# Editing a minibinder against an Hpt domain-containing protein

The target is an Hpt domain-containing protein from Desulfovibrionaceae.

Target sequence: MTINKHKQPDHFDLESAMVRFAQDYELLDEAIAIFKEEAPKHLTAIKRCLGQNKFTEASTHAHTLKSECAAVGAAKAQAISSTMEKTTAAGNFKQALDILPELEQRVAEAVMTLPESTEFMVKPPTSLFQK

Starting minibinder: DDDFDLEAAIREALEAIREFKRDLERGRVDREDLRRFIRYVRREFRRLARFARNEEEFREARDFLIFFIIVFFDPDDDDFFRR

Predicted starting complex, target first:
Amino acid sequence: MTINKHKQPDHFDLESAMVRFAQDYELLDEAIAIFKEEAPKHLTAIKRCLGQNKFTEASTHAHTLKSECAAVGAAKAQAISSTMEKTTAAGNFKQALDILPELEQRVAEAVMTLPESTEFMVKPPTSLFQK
Amino acid sequence: DDDFDLEAAIREALEAIREFKRDLERGRVDREDLRRFIRYVRREFRRLARFARNEEEFREARDFLIFFIIVFFDPDDDDFFRR
């Protein structure tokens, strides 16, 4: 019997993100800070736009959220944002509502999990006993 | 002394992003060009944020960085960044 484990999965590809930022960990840190601040605002905007039948506007917010997820390697949130972008571009209100809870979950997980500093990925940590 | 024109600096930075994206799409960007451009974006963001005098100007500096993210991190279209 296979146990279906809902562990906190590896839903972050920070290694690929660091490659895309050409190892500039300071700019990746800024992208993470933007993600933590802006991603919840995009979710709120998507919900507002859906309630107002502004599907093109909702799709624009989903597109921005997708790019912000991609920049920080939030792969699960990125995938759901991509689906939301396409769903809202097609005007499919019911499907957009069906997707929204998972999108909110994956964004919240990314906000909680992403580090404030990625320097450790570029500069090896100094041994506690080397100084 | 207070000659810094935030709006003009943002306009120049946004155009630099568009120009680099065009060069990237045309296959005219190597890895060193990318490294230099990423450093330029970081330095320009920090310069804009440093000269911001209030919350609205600080938000404009962050909007510049958000624009960079939107242009350069479309996961469906950017083969260069996947290598």

All structures and outcomes here are computed predictions, not laboratory measurements.

## R31->K/R62->A

The first mutant changes two binder arginines. R31, in helix 2, has no lasting contact with the target, while R62, in helix 3, lies against the target's I34 and E37 and forms a salt bridge with the latter.

It ranks far worse than the starting design, which remains the incumbent. The mutant cannot be placed on the target with confidence. Alanine gives up both the charge and the reach of arginine, making position 62 the likelier cause, though the edits are not separated.

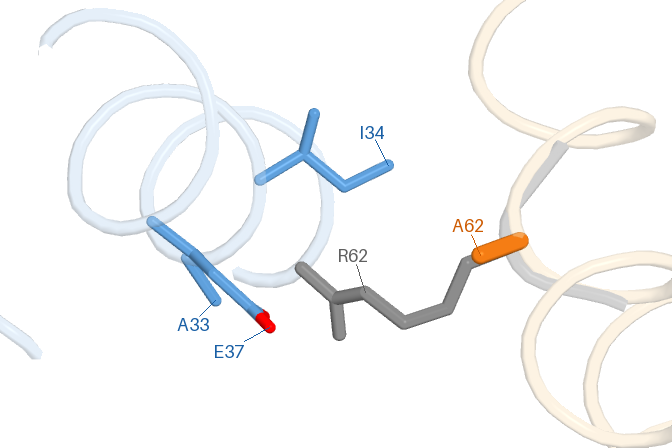
R62->A, with the mutant laid onto the earlier design's pose, showing the old side chain in gray, the new one in orange and the target's A33, I34 and E37 in blue. Only one of the repeated predictions is pictured each time, with dashes for its possible hydrogen bonds; the text follows the consensus of the predictions, so the two can differ.

## R62->K

The same binder arginine, which spans the target's I34 and E37, now becomes lysine.

This mutant ranks better and becomes the incumbent. K62 still leans on I34 and pairs with E37, and a turn away the binder's R59 gains a salt bridge to the target's E38. Lysine keeps a positive charge on a long aliphatic stem, and its smaller tip may let helix 3 settle so that both acids find partners.

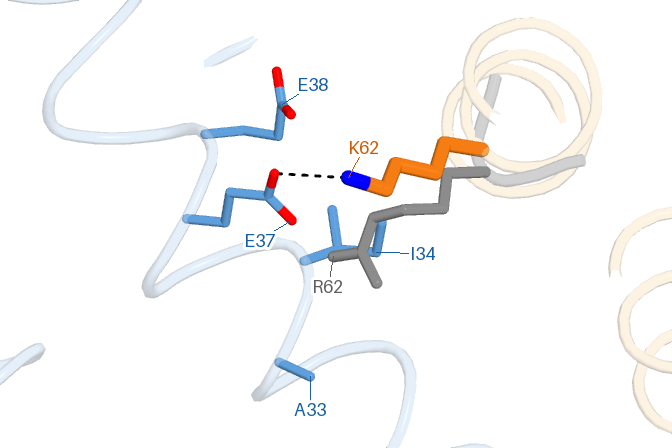
R62->K beside the target's A33, I34, E37 and E38.

## F45->I/F80->M

Binder F45, in helix 2, rests against the target's E30. F80 sits in the C-terminal loop without a consistent target contact.

The pair ranks far worse than the incumbent. I45 only grazes the target's L27 and E30, and M80 finds no regular partner. Binder V41 also leaves L27, and R59 moves away from the target's E38 and K41. The shorter, branched isoleucine probably fails to fill the ring's space, although a contribution from M80 cannot be excluded.

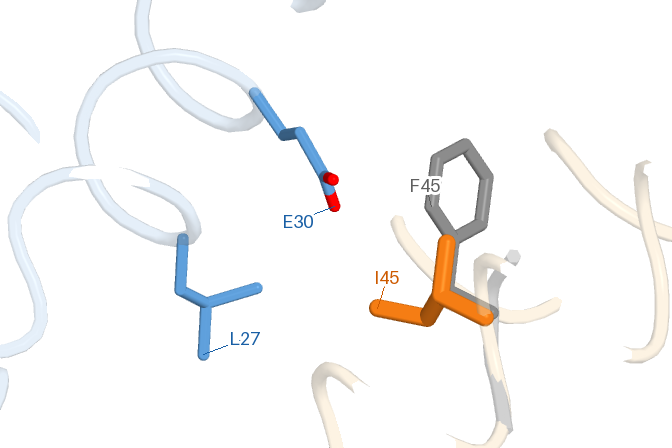
F45->I with the target's L27 and E30.

## F73->L

At the end of binder helix 3, F73 sits among the target's R20, F21, A70 and A71.

With leucine there, the design ranks far worse. L73 retains R20 and F21 but no longer reaches the alanines. Binder F68 comes off the target's L27, and R59 loses its bridge to E38. Hydrophobicity alone seems insufficient: it may take the length of the ring to span the two target helices lining this site.

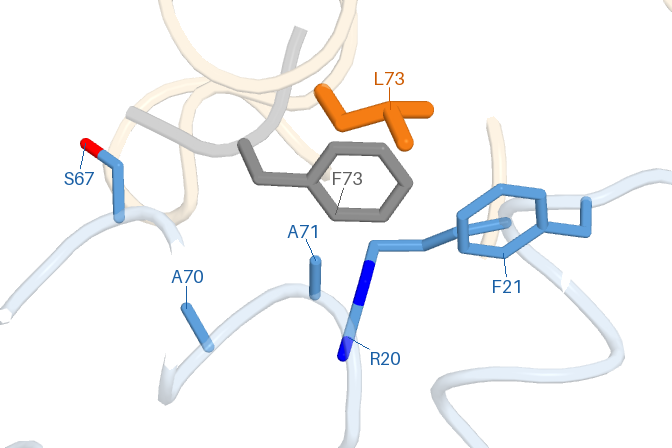
F73->L among the target's R20, F21, S67, A70 and A71.

## R46->N

Binder R46 extends from helix 2, lying along the target's E26 and forming salt bridges with E26 and E30.

The mutant ranks worse. N46 makes no sustained contact with the target, and a new contact between binder I69 and target I34 does not make up for it. A short, neutral amide is presumably a poor match for this acidic patch. The penalty may be limited because binder R42 is also placed to pair with E26.

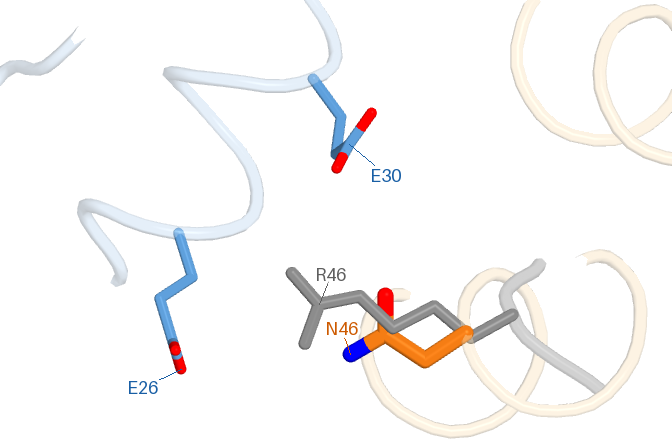
R46->N opposite the target's E26 and E30.

## L65->Q/R82->K

In the incumbent, L65 of binder helix 3 contacts the target's E30; in the starting design it also touched L27 and I34. R82, near the binder's C-terminus, has no stable partner on the target.

Together these edits rank far worse, and no reliable complex is predicted. I suspect the glutamine, which puts a polar amide close to hydrophobic target residues, but neither edit is tested alone.

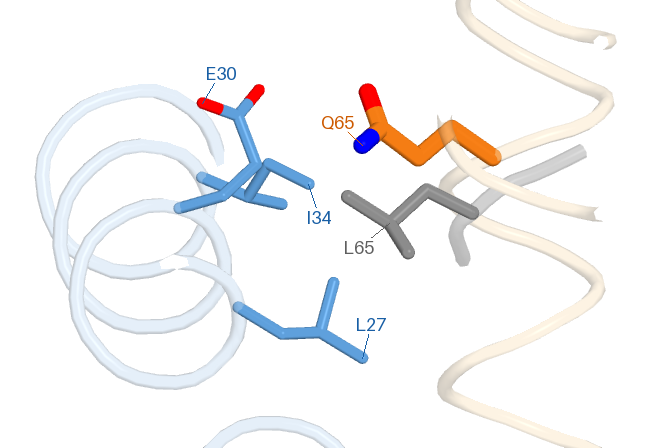
L65->Q near the target's L27, E30 and I34.

## V41->E

Binder V41, in helix 2, makes a hydrophobic contact with the target's L27.

Glutamate at this position ranks far worse, leaving the binder without a well-defined placement. The likely problem is a carboxylate pressed against a leucine, where it would shed water without gaining a partner. The target's nearby D24, E26 and E30 would make a negative charge less welcome still.

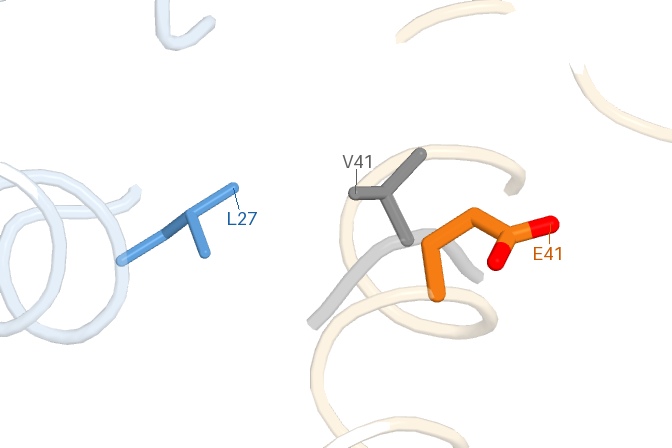
V41->E facing the target's L27.

## I38->W/F73->G

Both of these binder residues touch the target's F21. I38, in helix 2, also meets A22, D24 and L27, while F73 also meets R20, A70 and A71.

The result ranks far worse, with no trustworthy pose to inspect. Glycine removes the whole ring at a position where even leucine was costly, which could be explanation enough. Tryptophan may crowd the target's loop at A22 and D24, but this mutant cannot establish that.

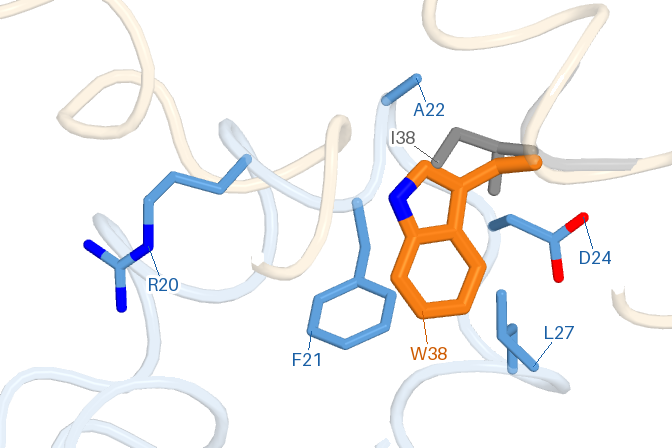
I38->W, with the mutant laid onto the earlier design's pose, beside the target's R20, F21, A22, D24 and L27.

## K62->L/I70->N

These edits both fall in binder helix 3, where K62 touches the target's I34 and pairs with E37, and I70 rests on the target's T64.

Against the incumbent, this mutant ranks far worse. L62 preserves the I34 contact but cannot form the salt bridge, and N70 merely brushes the target's T64 and S67. Binder F68 and P75 also lose the target's L27 and Q78, respectively. Either the missing charge or the loss of a nonpolar side chain at 70 could be responsible.

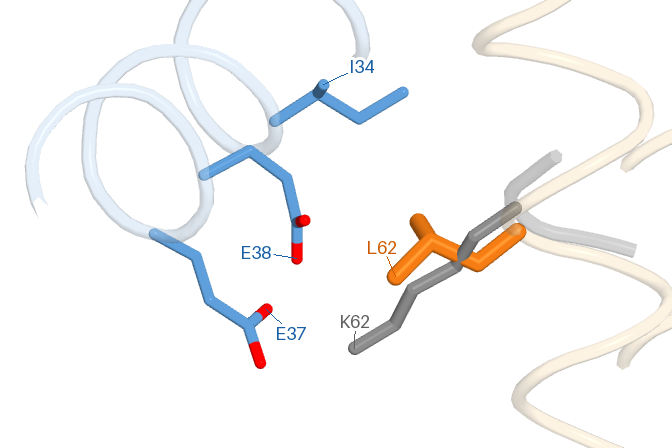
K62->L with the target's I34, E37 and E38.

## K62->Y

Here tyrosine alone replaces the binder lysine that serves the target's I34 and E37.

It ranks far worse, and the predicted docking becomes uncertain. A ring could in principle cover I34 and a hydroxyl could hydrogen-bond to E37, but tyrosine is bulky, rigid and uncharged. Like the alanine and leucine mutants, it suggests that this site needs a flexible cation.

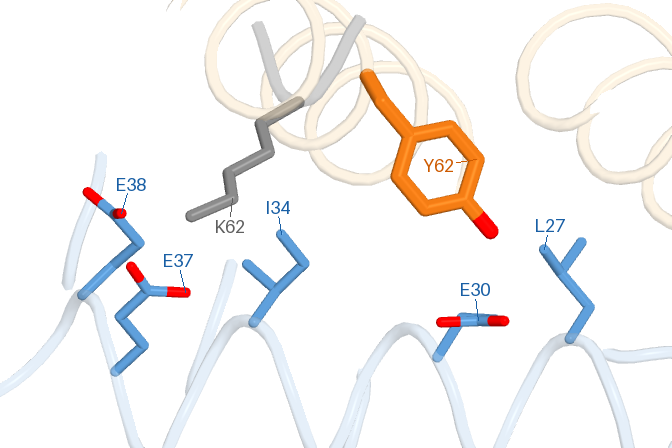
K62->Y, with the mutant laid onto the earlier design's pose, near the target's L27, E30, I34, E37 and E38.

## F68->V

Binder F68 reaches from helix 3 to the target's L27, the leucine that V41 approaches from helix 2.

The valine mutant ranks far worse. V68 has no persistent target contact, and binder F73 slips off the target's A70. Valine appears too short to help enclose L27, and its branched side chain is also less favorable in a helix.

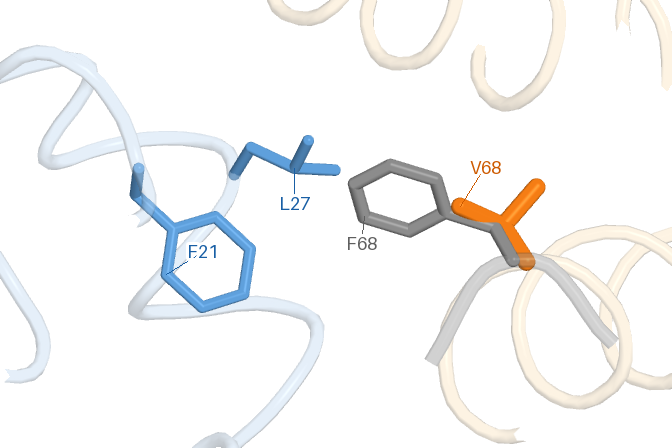
F68->V beside the target's F21 and L27.

## R39->M/V41->A

In binder helix 2, R39 makes only glancing contact with the target's D24, and V41 sits against L27.

This combination ranks far worse and yields no dependable binding mode. Alanine would leave less nonpolar surface against L27, while methionine removes a positive charge near an acidic stretch. Both are plausible costs, and their shares are unknown.

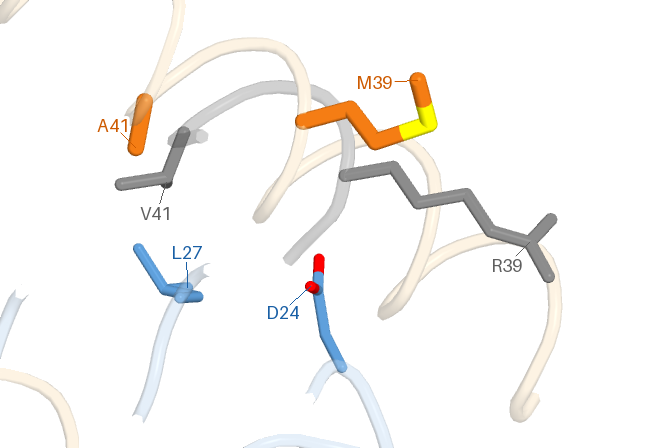
V41->A and R39->M with the target's D24 and L27.

## F68->Y

This edit adds a hydroxyl to the binder ring that contacts the target's L27.

Small as the change is, the mutant ranks far worse, and its position on the target is unresolved. The hydroxyl may be forced into a tight, nonpolar space with nothing to hydrogen-bond to. Taken with the valine result, this points to a site that needs both reach and a nonpolar tip.

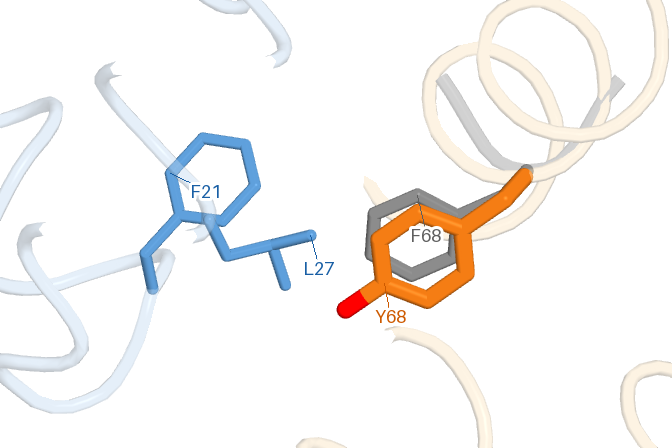
F68->Y next to the target's F21 and L27.

## I66->M

Binder I66, in the middle of helix 3, lies against the target's I34 and E38.

Methionine ranks worse. It keeps both neighbors and extends to the target's E68, while binder F73 loses the target's A70. The contacts do not clearly explain the outcome, though a flexible chain may seat the helix less precisely than isoleucine does.

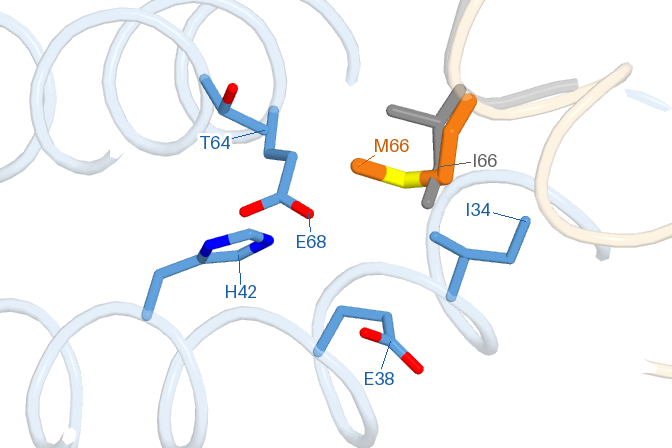
I66->M among the target's I34, E38, H42, T64 and E68.

## L65->I

Binder L65, which touches the target's E30, is exchanged for its isomer.

The incumbent holds, as this mutant ranks worse. I65 contacts the target's I34 instead of E30. Size and hydrophobicity are essentially unchanged, so shape is the probable cause: branching next to the backbone redirects the side chain's bulk.

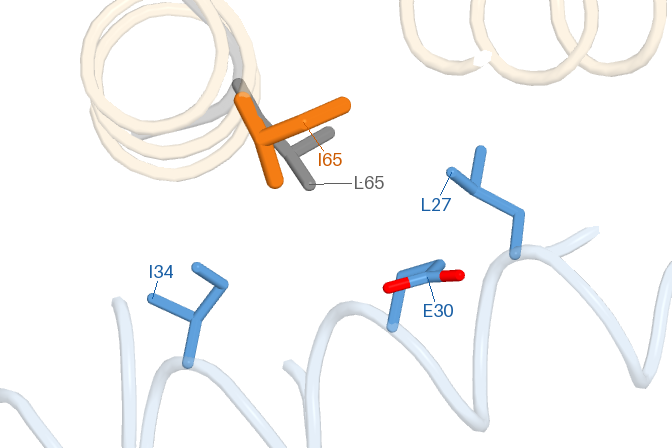
L65->I with the target's L27, E30 and I34.

## F73->Q

Glutamine replaces the binder ring lodged between the target's R20, F21, A70 and A71.

This ranks far worse, and the prediction no longer settles on a convincing complex. Glutamine has some length but lacks a broad nonpolar face to offer F21 and the alanines. Along with the leucine and glycine mutants, it argues for a large aromatic side chain here.

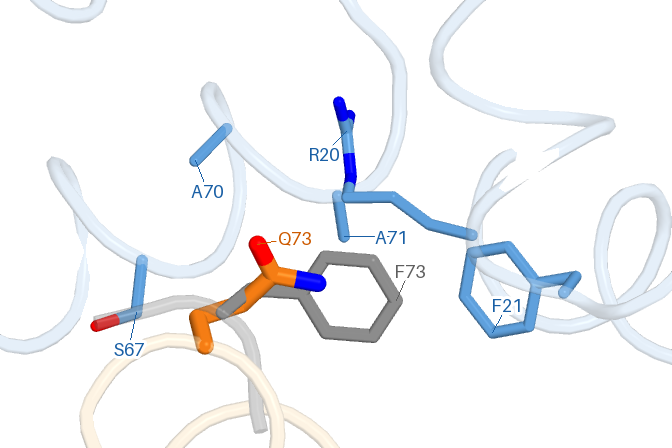
F73->Q among the target's R20, F21, S67, A70 and A71.

## K62->E

This edit reverses the charge of binder K62, which lies over the target's I34 and bridges to E37.

The reversal ranks far worse, with no credible docked arrangement. A glutamate would face the target's E37, with E38 close by, so repulsion is the natural reading. Every mutant lacking a positive charge at 62 has fallen well behind.

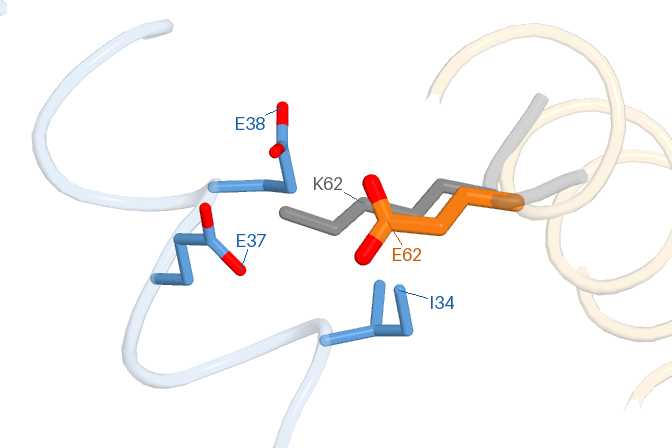
K62->E, with the mutant laid onto the earlier design's pose, opposite the target's I34, E37 and E38.

## I69->L/I70->V

These neighbors lie in binder helix 3. I69 contacts the target's A31, S67, E68 and A71, and I70 contacts T64.

The mutant ranks better and takes over as the incumbent. L69 keeps the two alanines but drops the polar S67 and E68, and V70 still meets T64. Binder K62 adds close packing to its salt bridge with E37, while binder I38 and F73 lose the target's A22 and A70, respectively.

More contacts are lost than gained, so their number does not explain the improvement. Leucine may fit the alanine surface more comfortably, or the smaller valine may let the helix settle, but neither edit can be credited alone.

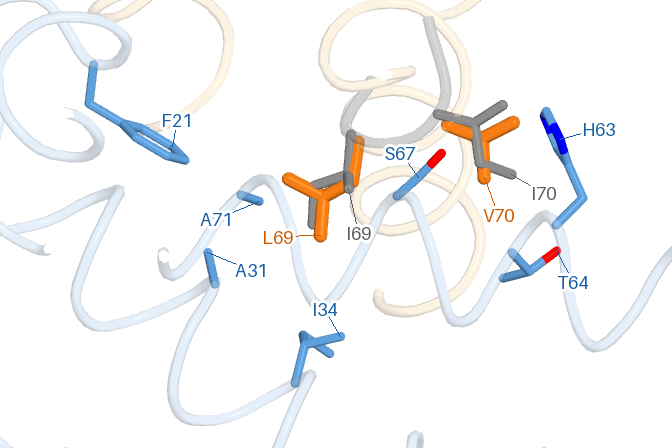
I69->L and I70->V with the target's F21, A31, I34, H63, T64, S67 and A71.

## The resulting design

The best design of the run carries R62->K/I69->L/I70->V. It ranks far better than the starting design, and its interface is predicted with confidence.

Final sequence: DDDFDLEAAIREALEAIREFKRDLERGRVDREDLRRFIRYVRREFRRLARFARNEEEFREAKDFLIFFLVVFFDPDDDDFFRR

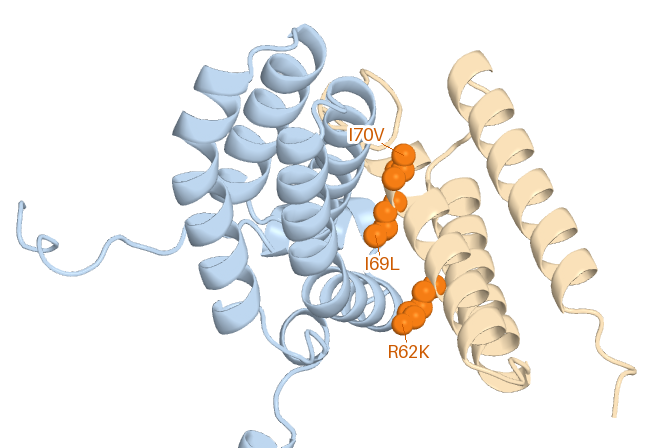
The whole final complex, with the target in pale blue, the binder in pale orange and the side chains that differ from the start as orange spheres.

## What this target wants from a binder

The predictions favor a closely fitted hydrophobic center built on binder helices 2 and 3. Phenylalanine is preferred at binder position 73, against the target's R20, F21 and A71, and at 68, against L27. Binder V41 supplies a small nonpolar partner for that same leucine, while L65 and I66 cover the target's I34. Binder L69 and V70 work as a pair against the target's A31, A71 and T64. Binder I38 and F45 are sensible to keep, though each was changed only alongside another edit.

Around that center, the predictions favor long, positive side chains facing the target's acids: lysine at binder position 62 for E37, and arginine at 46 for E26 and E30. In the final model, binder R42 also pairs with the target's D24 and E26, and R59 with E38. In the binder's tail, D74 and D76 pair with the target's K66, and P75 rests on K66, A70 and Q78. R42, R59 and these tail residues were never edited, so their importance is inferred from contacts alone.

The changes to avoid, by these predictions, are removing or reversing the charge at binder position 62, losing the arginine at 46, shrinking the rings at 68 and 73, and putting polar groups against the target's L27 or F21. Even conservative hydrophobic swaps at binder positions 65 and 66 rank worse, so the shape of a side chain appears to matter more than how many neighbors it touches.